Designing a nanobody against a DUF4783 domain-containing protein

How does a binder grip a surface where charged side chains, polar amides and exposed backbone surround a few nonpolar groups? This site on a DUF4783 domain-containing protein from Algoriphagus poses that problem: covering its prolines and isoleucine also takes water away from polar neighbours, which then need new partners.

Target sequence: MIYLILAAFISLGNPVDEVKVESIDPIVEALDRGSSSELAQYFDSSIQLNLNGKQGSYSSSQAEQVLKEFFRQNPPNSFAVVYSSQKNSRVNSYVGNYQSINRLFKVFLKVNEKDNSIRLYSLEFVAG

Starting nanobody: QVQLVESGGGLVQAGGSLRLSCTASGYTGTFSSMAWYRQAPGKERELVAAIFTNGRAFYADSVKGRFTISRDNTKNTVSLQMDSLKPEDTAVYYCNARQGYSEDELGPSFWGQGTQVTVSS

The two are predicted to dock like this:
């Protein structure tokens, strides 16, 4: 019912109430801005992080704080997705280029669909 | 050759303000990023603030809310307004600027000579 206008909403700006966004664009934008608080809105209840070899499983609030420090040390100039792959006819894995002030990272992210929304459950930064 | 020259350092009482400025010469393009780093005696150099071409800025937690970075792309100048200064802000402050990025590499970056900031109690 509410999905009759999904495509139109994307072209018109930010939907808030009637529509669930099924795109990773908000996650990409949060990475491009280096915003852990915006990114955390899309975390699953727990998330696997690998920040240049520092690995762990984190709650959403813990991951937000860890990523806040990572973005502070590595402010992004830009982030862009360069590859995606499908599983079961859904795109669930993405690779991007994260250009920070001091380093280039390959970023690997995985999402799942939960309650008609996209949730990030794995995020890895690997220095190039 | 690209050269960065800092100015505006000095001695100031705690709670005071200083404004650092850095101007790049020898480059006709726009730097992809300009930044301020600082190094206190016996400590590693740390990023204080960075600003990108689109005006997006990032700050170390220790200075957020007190320092403001800005840039003028037409003059290749970056500034750091430092308010509510604390003795812990005492350090040599370095300007850094990075040219663009290639597909697989960072572009070259350049450093100024540093300017001393001393905050007395």
């Amino acid at each position: 019912m509410i999905y009759l206008i999904l495509a139109a909403f994307i072209s018109l700006g930010n939907p808030v109430d009637e529509v669930k966004v099924e795109s990773i664009d908000p996650i990409v934008e949060a990475l491009d801005r280096g915003s852990s608080s915006e990114l955390a809105q899309y975390f699953d209840s727990s998330i696997q992080l690998n920040l240049n070899g520092k690995q762990g499983s984190y709650s959403s609030s813990q991951a937000e704080q860890v990523l806040k420090e990572f973005f502070r040390q590595n402010p992004p100039n830009s982030f862009a997705v360069v590859y995606s792959s499908q599983k079961n006819s859904r795109v669930n894995s993405y690779v991007g280029n994260y250009q920070s002030i001091n380093r280039l990272f390959k970023v690997f992210l995985k999402v799942n669909e939960k309650d008609n929304s996209i949730r990030l459950y794995s995020l890895e930064f690997v220095a190039g | 050759q690209v050269q960065l020259v800092e100015s505006g350092g000095g001695l100031v009482q705690a709670g005071g303000s200083l404004r650092l400025s850095c101007t790049a010469s020898g480059y006709t393009g726009t730097f992809s990023s300009m930044a301020w780093y600082r190094q206190a005696p016996g400590k590693e150099r740390e990023l204080v603030a960075a600003i990108f071409t689109n005006g997006r800025a990032f700050y170390a937690d220790s200075v957020k809310g007190r320092f403001t970075i800005s840039r003028d792309n037409t003059k290749n100048t970056v500034s750091l307004q430092m308010d509510s200064l604390k003795p812990e802000d005492t350090a040599v402050y370095y300007c850094n600027a990075r040219q663009g990025y290639s597909e697989d590499e960072l572009g070259p970056s350049f450093w100024g000579q540093g300017t001393q900031v001393t905050v007395s109690s």

Residues are numbered sequentially along each chain, not by an antibody scheme. All structures and binding outcomes here are computational estimates, and none has been measured.

At the start, the binder's CDR2 loop lays Phe52 and Phe58 over target Pro75 and Pro76, while its Arg56 pairs with target Asp32. From CDR3, binder Arg98, Tyr101 and Leu106 meet the target stretch from Gln99 to Leu104. Each round mutates the template, meaning the best design so far, and is judged against it.

Round 1. Mutating binder tyrosine 59 to glutamate leaves predicted affinity about level. The tyrosine only grazes target Arg72, and the glutamate finds no lasting partner, so a negative charge near an arginine does not guarantee a salt bridge. The template keeps tyrosine.

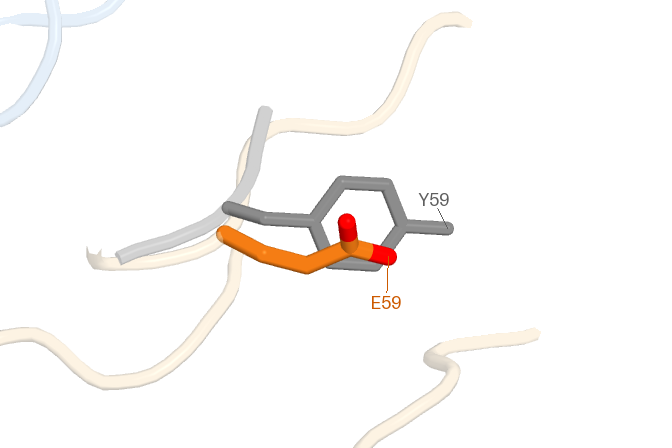
Binder tyrosine 59 (old, gray) to glutamate (new, orange), with no target residue (blue in close-ups) near enough to draw. Dashes in these pictures mark polar contacts in a single prediction; some don't hold up in repeat predictions, and the text doesn't count them.

Round 2. Changing aspartate 104 to glycine in CDR3 is predicted to be harmless. Either residue merely brushes target Leu104. Packing of binder Ser33 on target Ile101 and of binder Tyr101 on target Asn77 disappears without evident cost, and the template is unchanged.

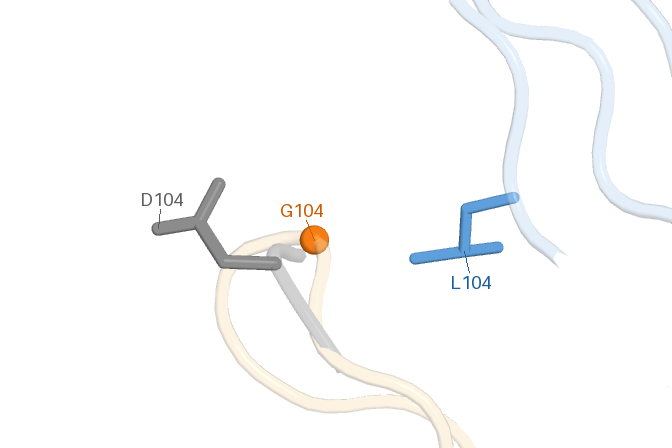
Binder aspartate 104 to glycine, beside target Leu104.

Round 3. For tyrosine 101 to tryptophan in CDR3, the predicted effect is neutral. Tyrosine rests against target Asn77 and Gln99 and hydrogen-bonds to the backbone of Ser100; tryptophan keeps only the Gln99 contact. The larger ring seems to offer no net advantage and is not adopted.

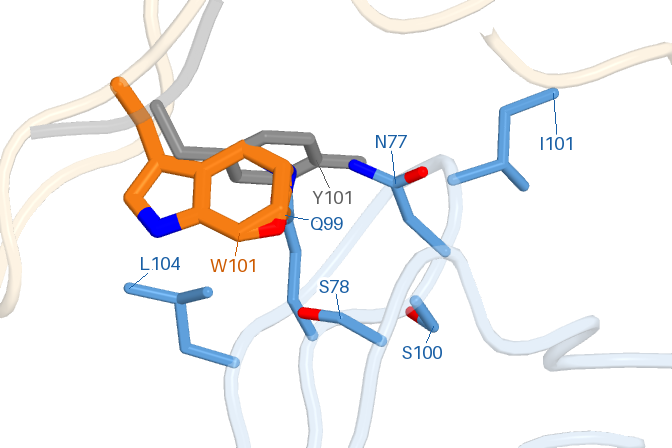
Binder tyrosine 101 to tryptophan, near target Asn77, Gln99 and Ser100.

Round 4. With leucine 106 to serine in CDR3, predicted affinity falls. Leucine lies against target Asn102, Arg103 and Leu104, whereas the serine variant cannot be placed reliably on the target. A small polar side chain probably covers this patch poorly. Leucine stays.

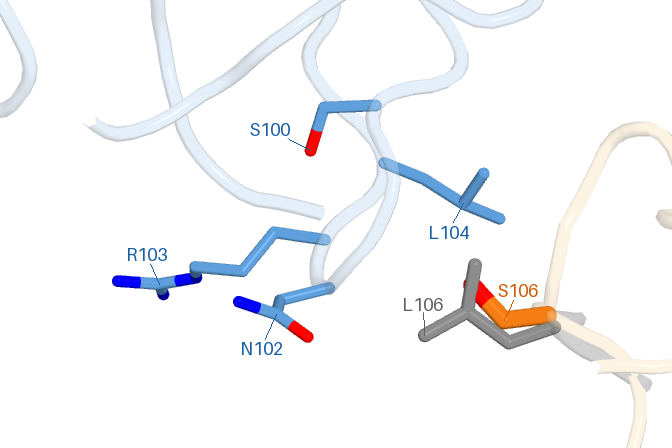
Binder leucine 106 to serine, overlaid on the template's pose near target Asn102, Arg103 and Leu104.

Round 5. Arginine 56 to asparagine in CDR2, together with leucine 106 to arginine in CDR3, is predicted to be very harmful. The original residues supply a salt bridge to target Asp32 and packing along target Asn102 to Leu104. The variant yields no trustworthy complex and is discarded, but this round cannot divide the blame between its mutations.

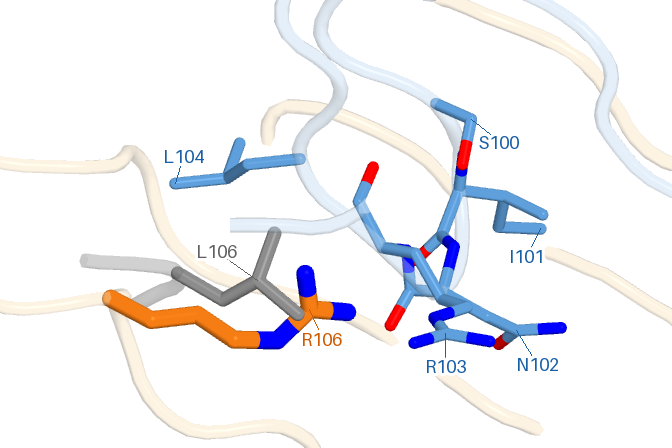
Binder leucine 106 to arginine, overlaid on the template's pose along target Ser100 to Leu104.

Round 6. On mutating serine 32 to tyrosine in CDR1, predicted affinity rises. Serine hardly reaches target Asn77, but tyrosine packs against Asn77, Ser100 and Ile101 and hydrogen-bonds to the Ser100 backbone. A broad ring with a polar tip plausibly suits this mixed surface, outweighing a lost hydrogen bond between binder Tyr37 and target Asn102. This design becomes the template.

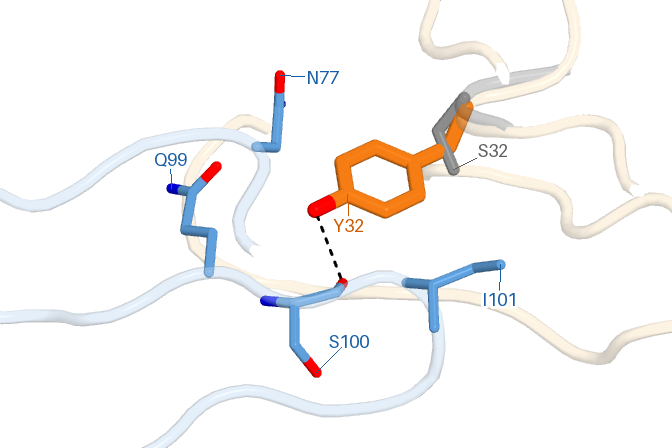
Binder serine 32 to tyrosine, with the old binder overlaid on the new pose near target Asn77, Ser100 and Ile101.

Round 7. Arginine 56 to asparagine, now alone, has a strongly negative predicted effect. The arginine forms a salt bridge with target Asp32 and hydrogen-bonds to the backbones of Asp32 and Asn77. With asparagine, no dependable binding arrangement emerges, probably because a short, neutral amide lacks both the reach and the charge. The template retains arginine.

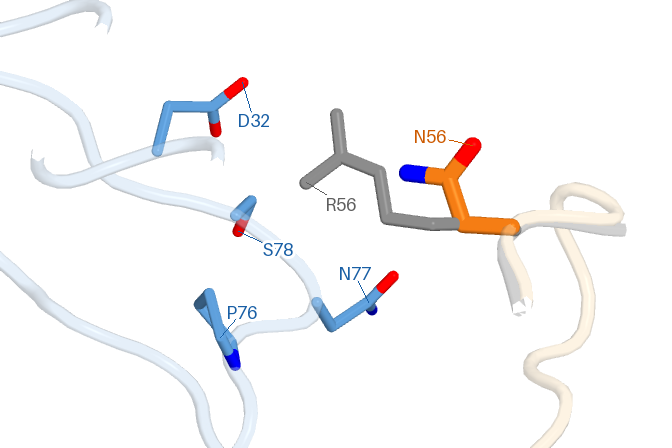
Binder arginine 56 to asparagine, overlaid on the template's pose near target Asp32, Pro76 and Asn77.

Round 8. Glutamate 105 to arginine in CDR3 makes little difference to predicted affinity. Both side chains only skim target Leu104, which may explain why even a charge reversal is tolerated. The mutation is not carried forward.

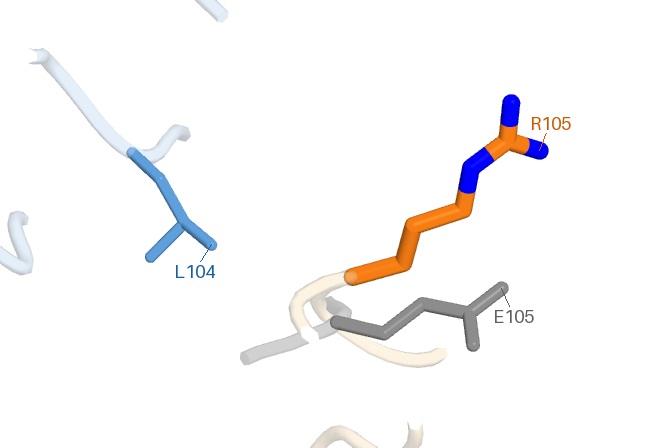
Binder glutamate 105 to arginine, beside target Leu104.

Round 9. With arginine 98 to glycine in CDR3, predicted affinity falls sharply. Arginine hydrogen-bonds to the backbone of target Ile101 and leans on Asn102, while glycine holds no stable contact. Binder Tyr101 gains some packing, but binder Tyr32 and Leu106 each lose some, suggesting that the arginine also helps seat its neighbours. It remains in the template.

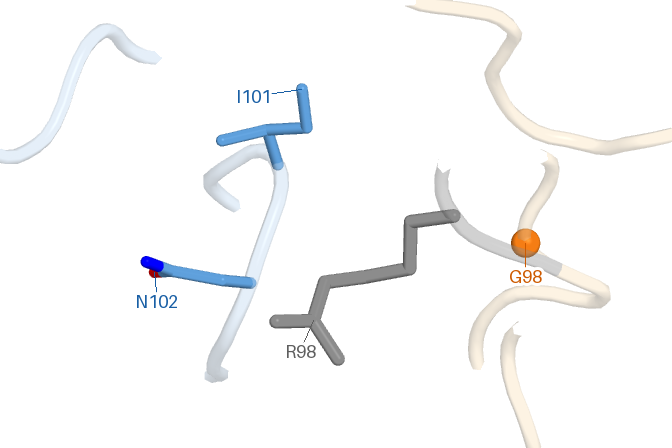
Binder arginine 98 to glycine, with target Ile101 and Asn102.

Round 10. Asparagine 54 to glycine in CDR2 is predicted to be helpful. A marginal contact with target Asn77 disappears and nothing replaces it, so the contacts do not explain the gain. Glycine might let the loop turn with less strain, but that is conjecture. It joins Tyr32 in the template.

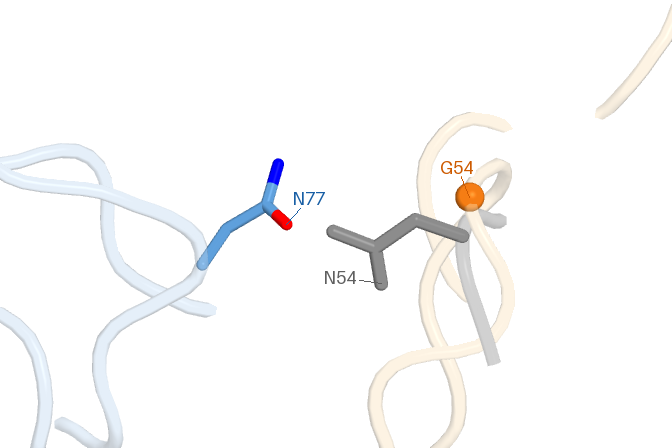
Binder asparagine 54 to glycine, beside target Asn77.

Round 11. For arginine 56 to lysine in CDR2, the predicted effect is positive. Lysine preserves the salt bridge to target Asp32 and the hydrogen bonds to the Asp32 and Asn77 backbones, giving up one to the Pro76 backbone while adding packing against Asp32. Elsewhere, binder Ser33 meets target Ile101 and binder Asp61 meets target Lys68. A more compact positive tip on a long side chain may fit this spot better, and the template takes it.

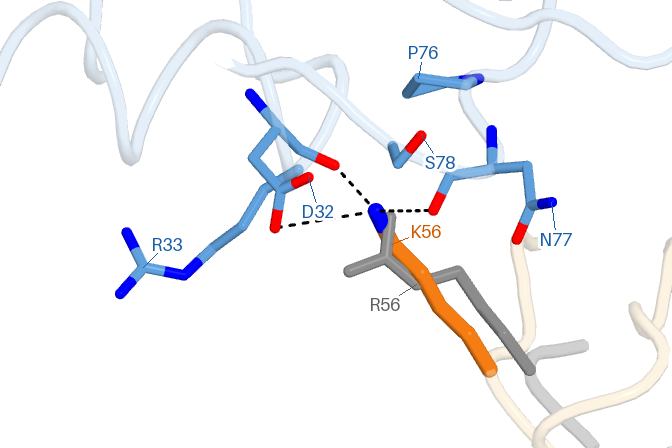
Binder arginine 56 to lysine, among target Asp32, Arg33, Pro76 and Asn77.

Round 12. Combining serine 33 to alanine in CDR1 with leucine 106 to proline in CDR3 makes predicted affinity rise. Alanine touches target Ile101 as serine does. Proline keeps leucine's contacts with target Asn102, Arg103 and Leu104 and adds Ile101. More nonpolar surroundings for that isoleucine, or a stiffer CDR3, could account for the gain, though neither mutation is tested alone. Both enter the template.

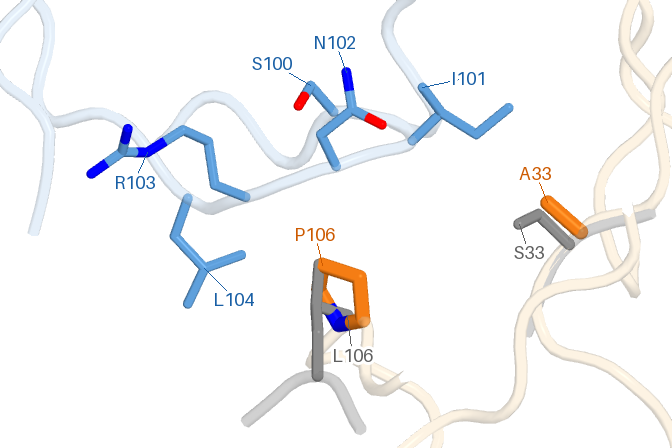
Binder serine 33 to alanine and leucine 106 to proline, along target Ser100 to Leu104.

Round 13. Aspartate 104 to glutamate in CDR3 has no clear predicted effect. In this template the aspartate rests on target Gln99, while glutamate makes only glancing contact with target Leu104 and Gly128. Binder Pro106 loses packing as binder Tyr32 and Tyr101 pick up target Gln99, changes that may offset each other. Aspartate stays.

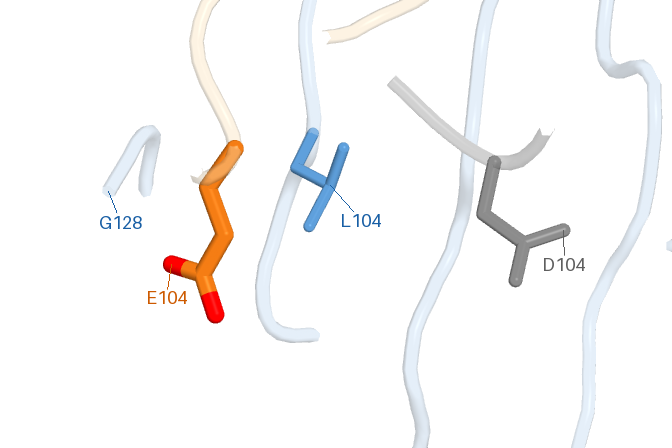
Binder aspartate 104 to glutamate, with the old binder overlaid on the new pose near target Leu104 and Gly128.

Round 14. Lysine 56 to alanine in CDR2 is predicted to be severely harmful. Lysine links target Asp32 and Asn77, and without it the binder has no convincing modelled placement. A methyl group offers neither a salt bridge nor hydrogen bonds, which again points to a need for length and positive charge. The template keeps lysine.

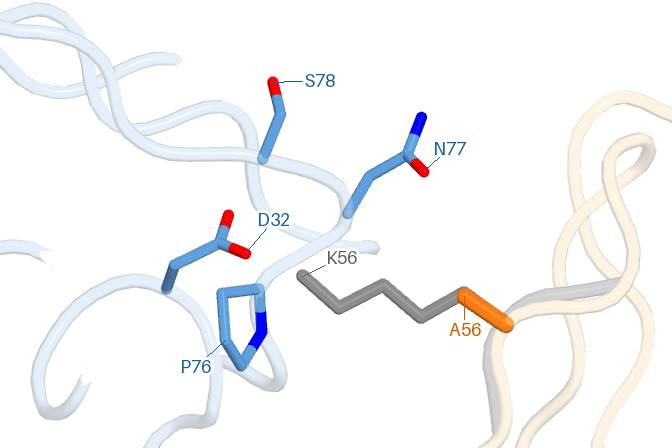
Binder lysine 56 to alanine, overlaid on the template's pose near target Asp32, Pro76 and Asn77.

Round 15. With aspartate 104 to phenylalanine in CDR3, predicted affinity holds roughly steady. Acid and aromatic ring alike lie against target Gln99. Since glycine and glutamate are also tolerated, this side chain probably contributes little, and the template stands.

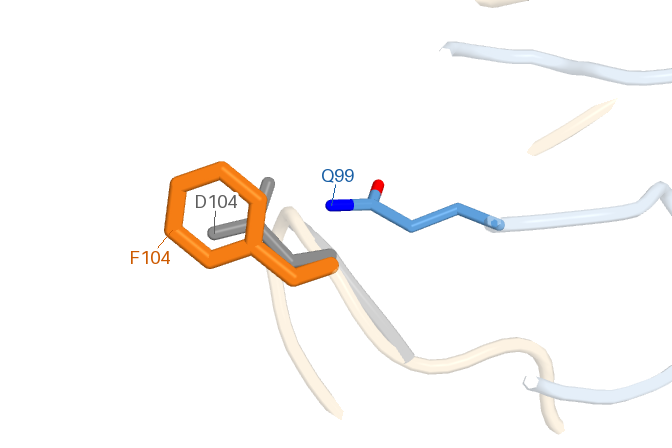
Binder aspartate 104 to phenylalanine, beside target Gln99.

Round 16. Alanine 33 to methionine in CDR1, paired with arginine 98 to threonine in CDR3, has a large negative predicted effect. Methionine still packs against target Ile101, but threonine scarcely reaches it and lacks arginine's hydrogen bonds to the Ile101 backbone and to target Asn102. Round 9 makes the missing arginine a likely cause, although methionine may contribute. Neither mutation is kept.

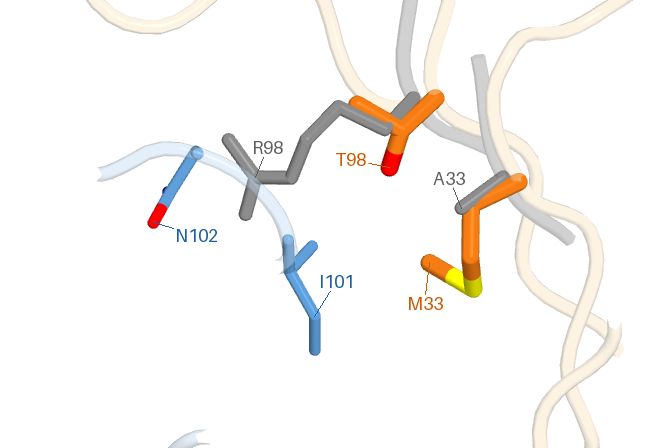
Binder alanine 33 to methionine and arginine 98 to threonine, with target Ile101 and Asn102.

The best design is the template from round 12, with predicted affinity far above that of the start. It carries serine 32 to tyrosine, serine 33 to alanine, asparagine 54 to glycine, arginine 56 to lysine and leucine 106 to proline, and its interface is modelled with confidence.

Final nanobody: QVQLVESGGGLVQAGGSLRLSCTASGYTGTFYAMAWYRQAPGKERELVAAIFTGGKAFYADSVKGRFTISRDNTKNTVSLQMDSLKPEDTAVYYCNARQGYSEDEPGPSFWGQGTQVTVSS

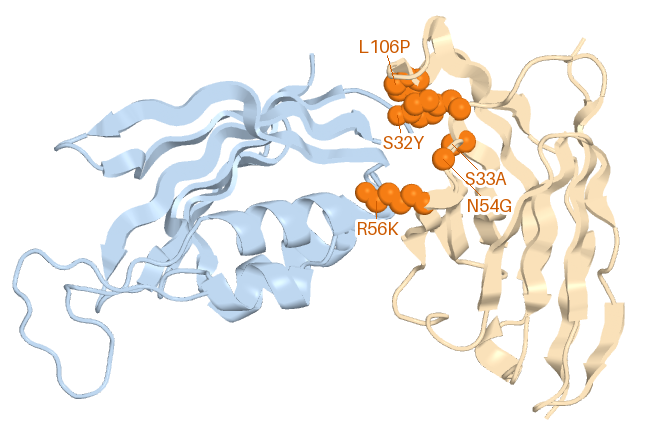
The whole final complex, with the target pale blue, the binder pale orange and side chains that differ from the start as orange spheres.

For this target, the predictions favor two long, positive binder side chains that can hydrogen-bond to exposed backbone. At position 56, lysine is preferred to arginine for engaging target Asp32 and Asn77. At position 98, arginine holds target Ile101 and Asn102.

Around these, they favor close packing: tyrosine at binder position 32 against target Asn77 and Ile101, with a hydrogen bond to the Ser100 backbone, and the binder pair Ala33 and Pro106 around target Ile101. Glycine is preferred to asparagine at binder position 54. Binder Phe52 and Phe58 cover the target's prolines, and framework Glu46 and Asp61 form salt bridges with target Arg72 and Lys68 respectively, though no round tests these four.

The changes to avoid are short, uncharged residues at binder positions 56 and 98, and serine at 106. The substitutions tried at binder positions 59, 101, 104 and 105 do little for predicted affinity in either direction.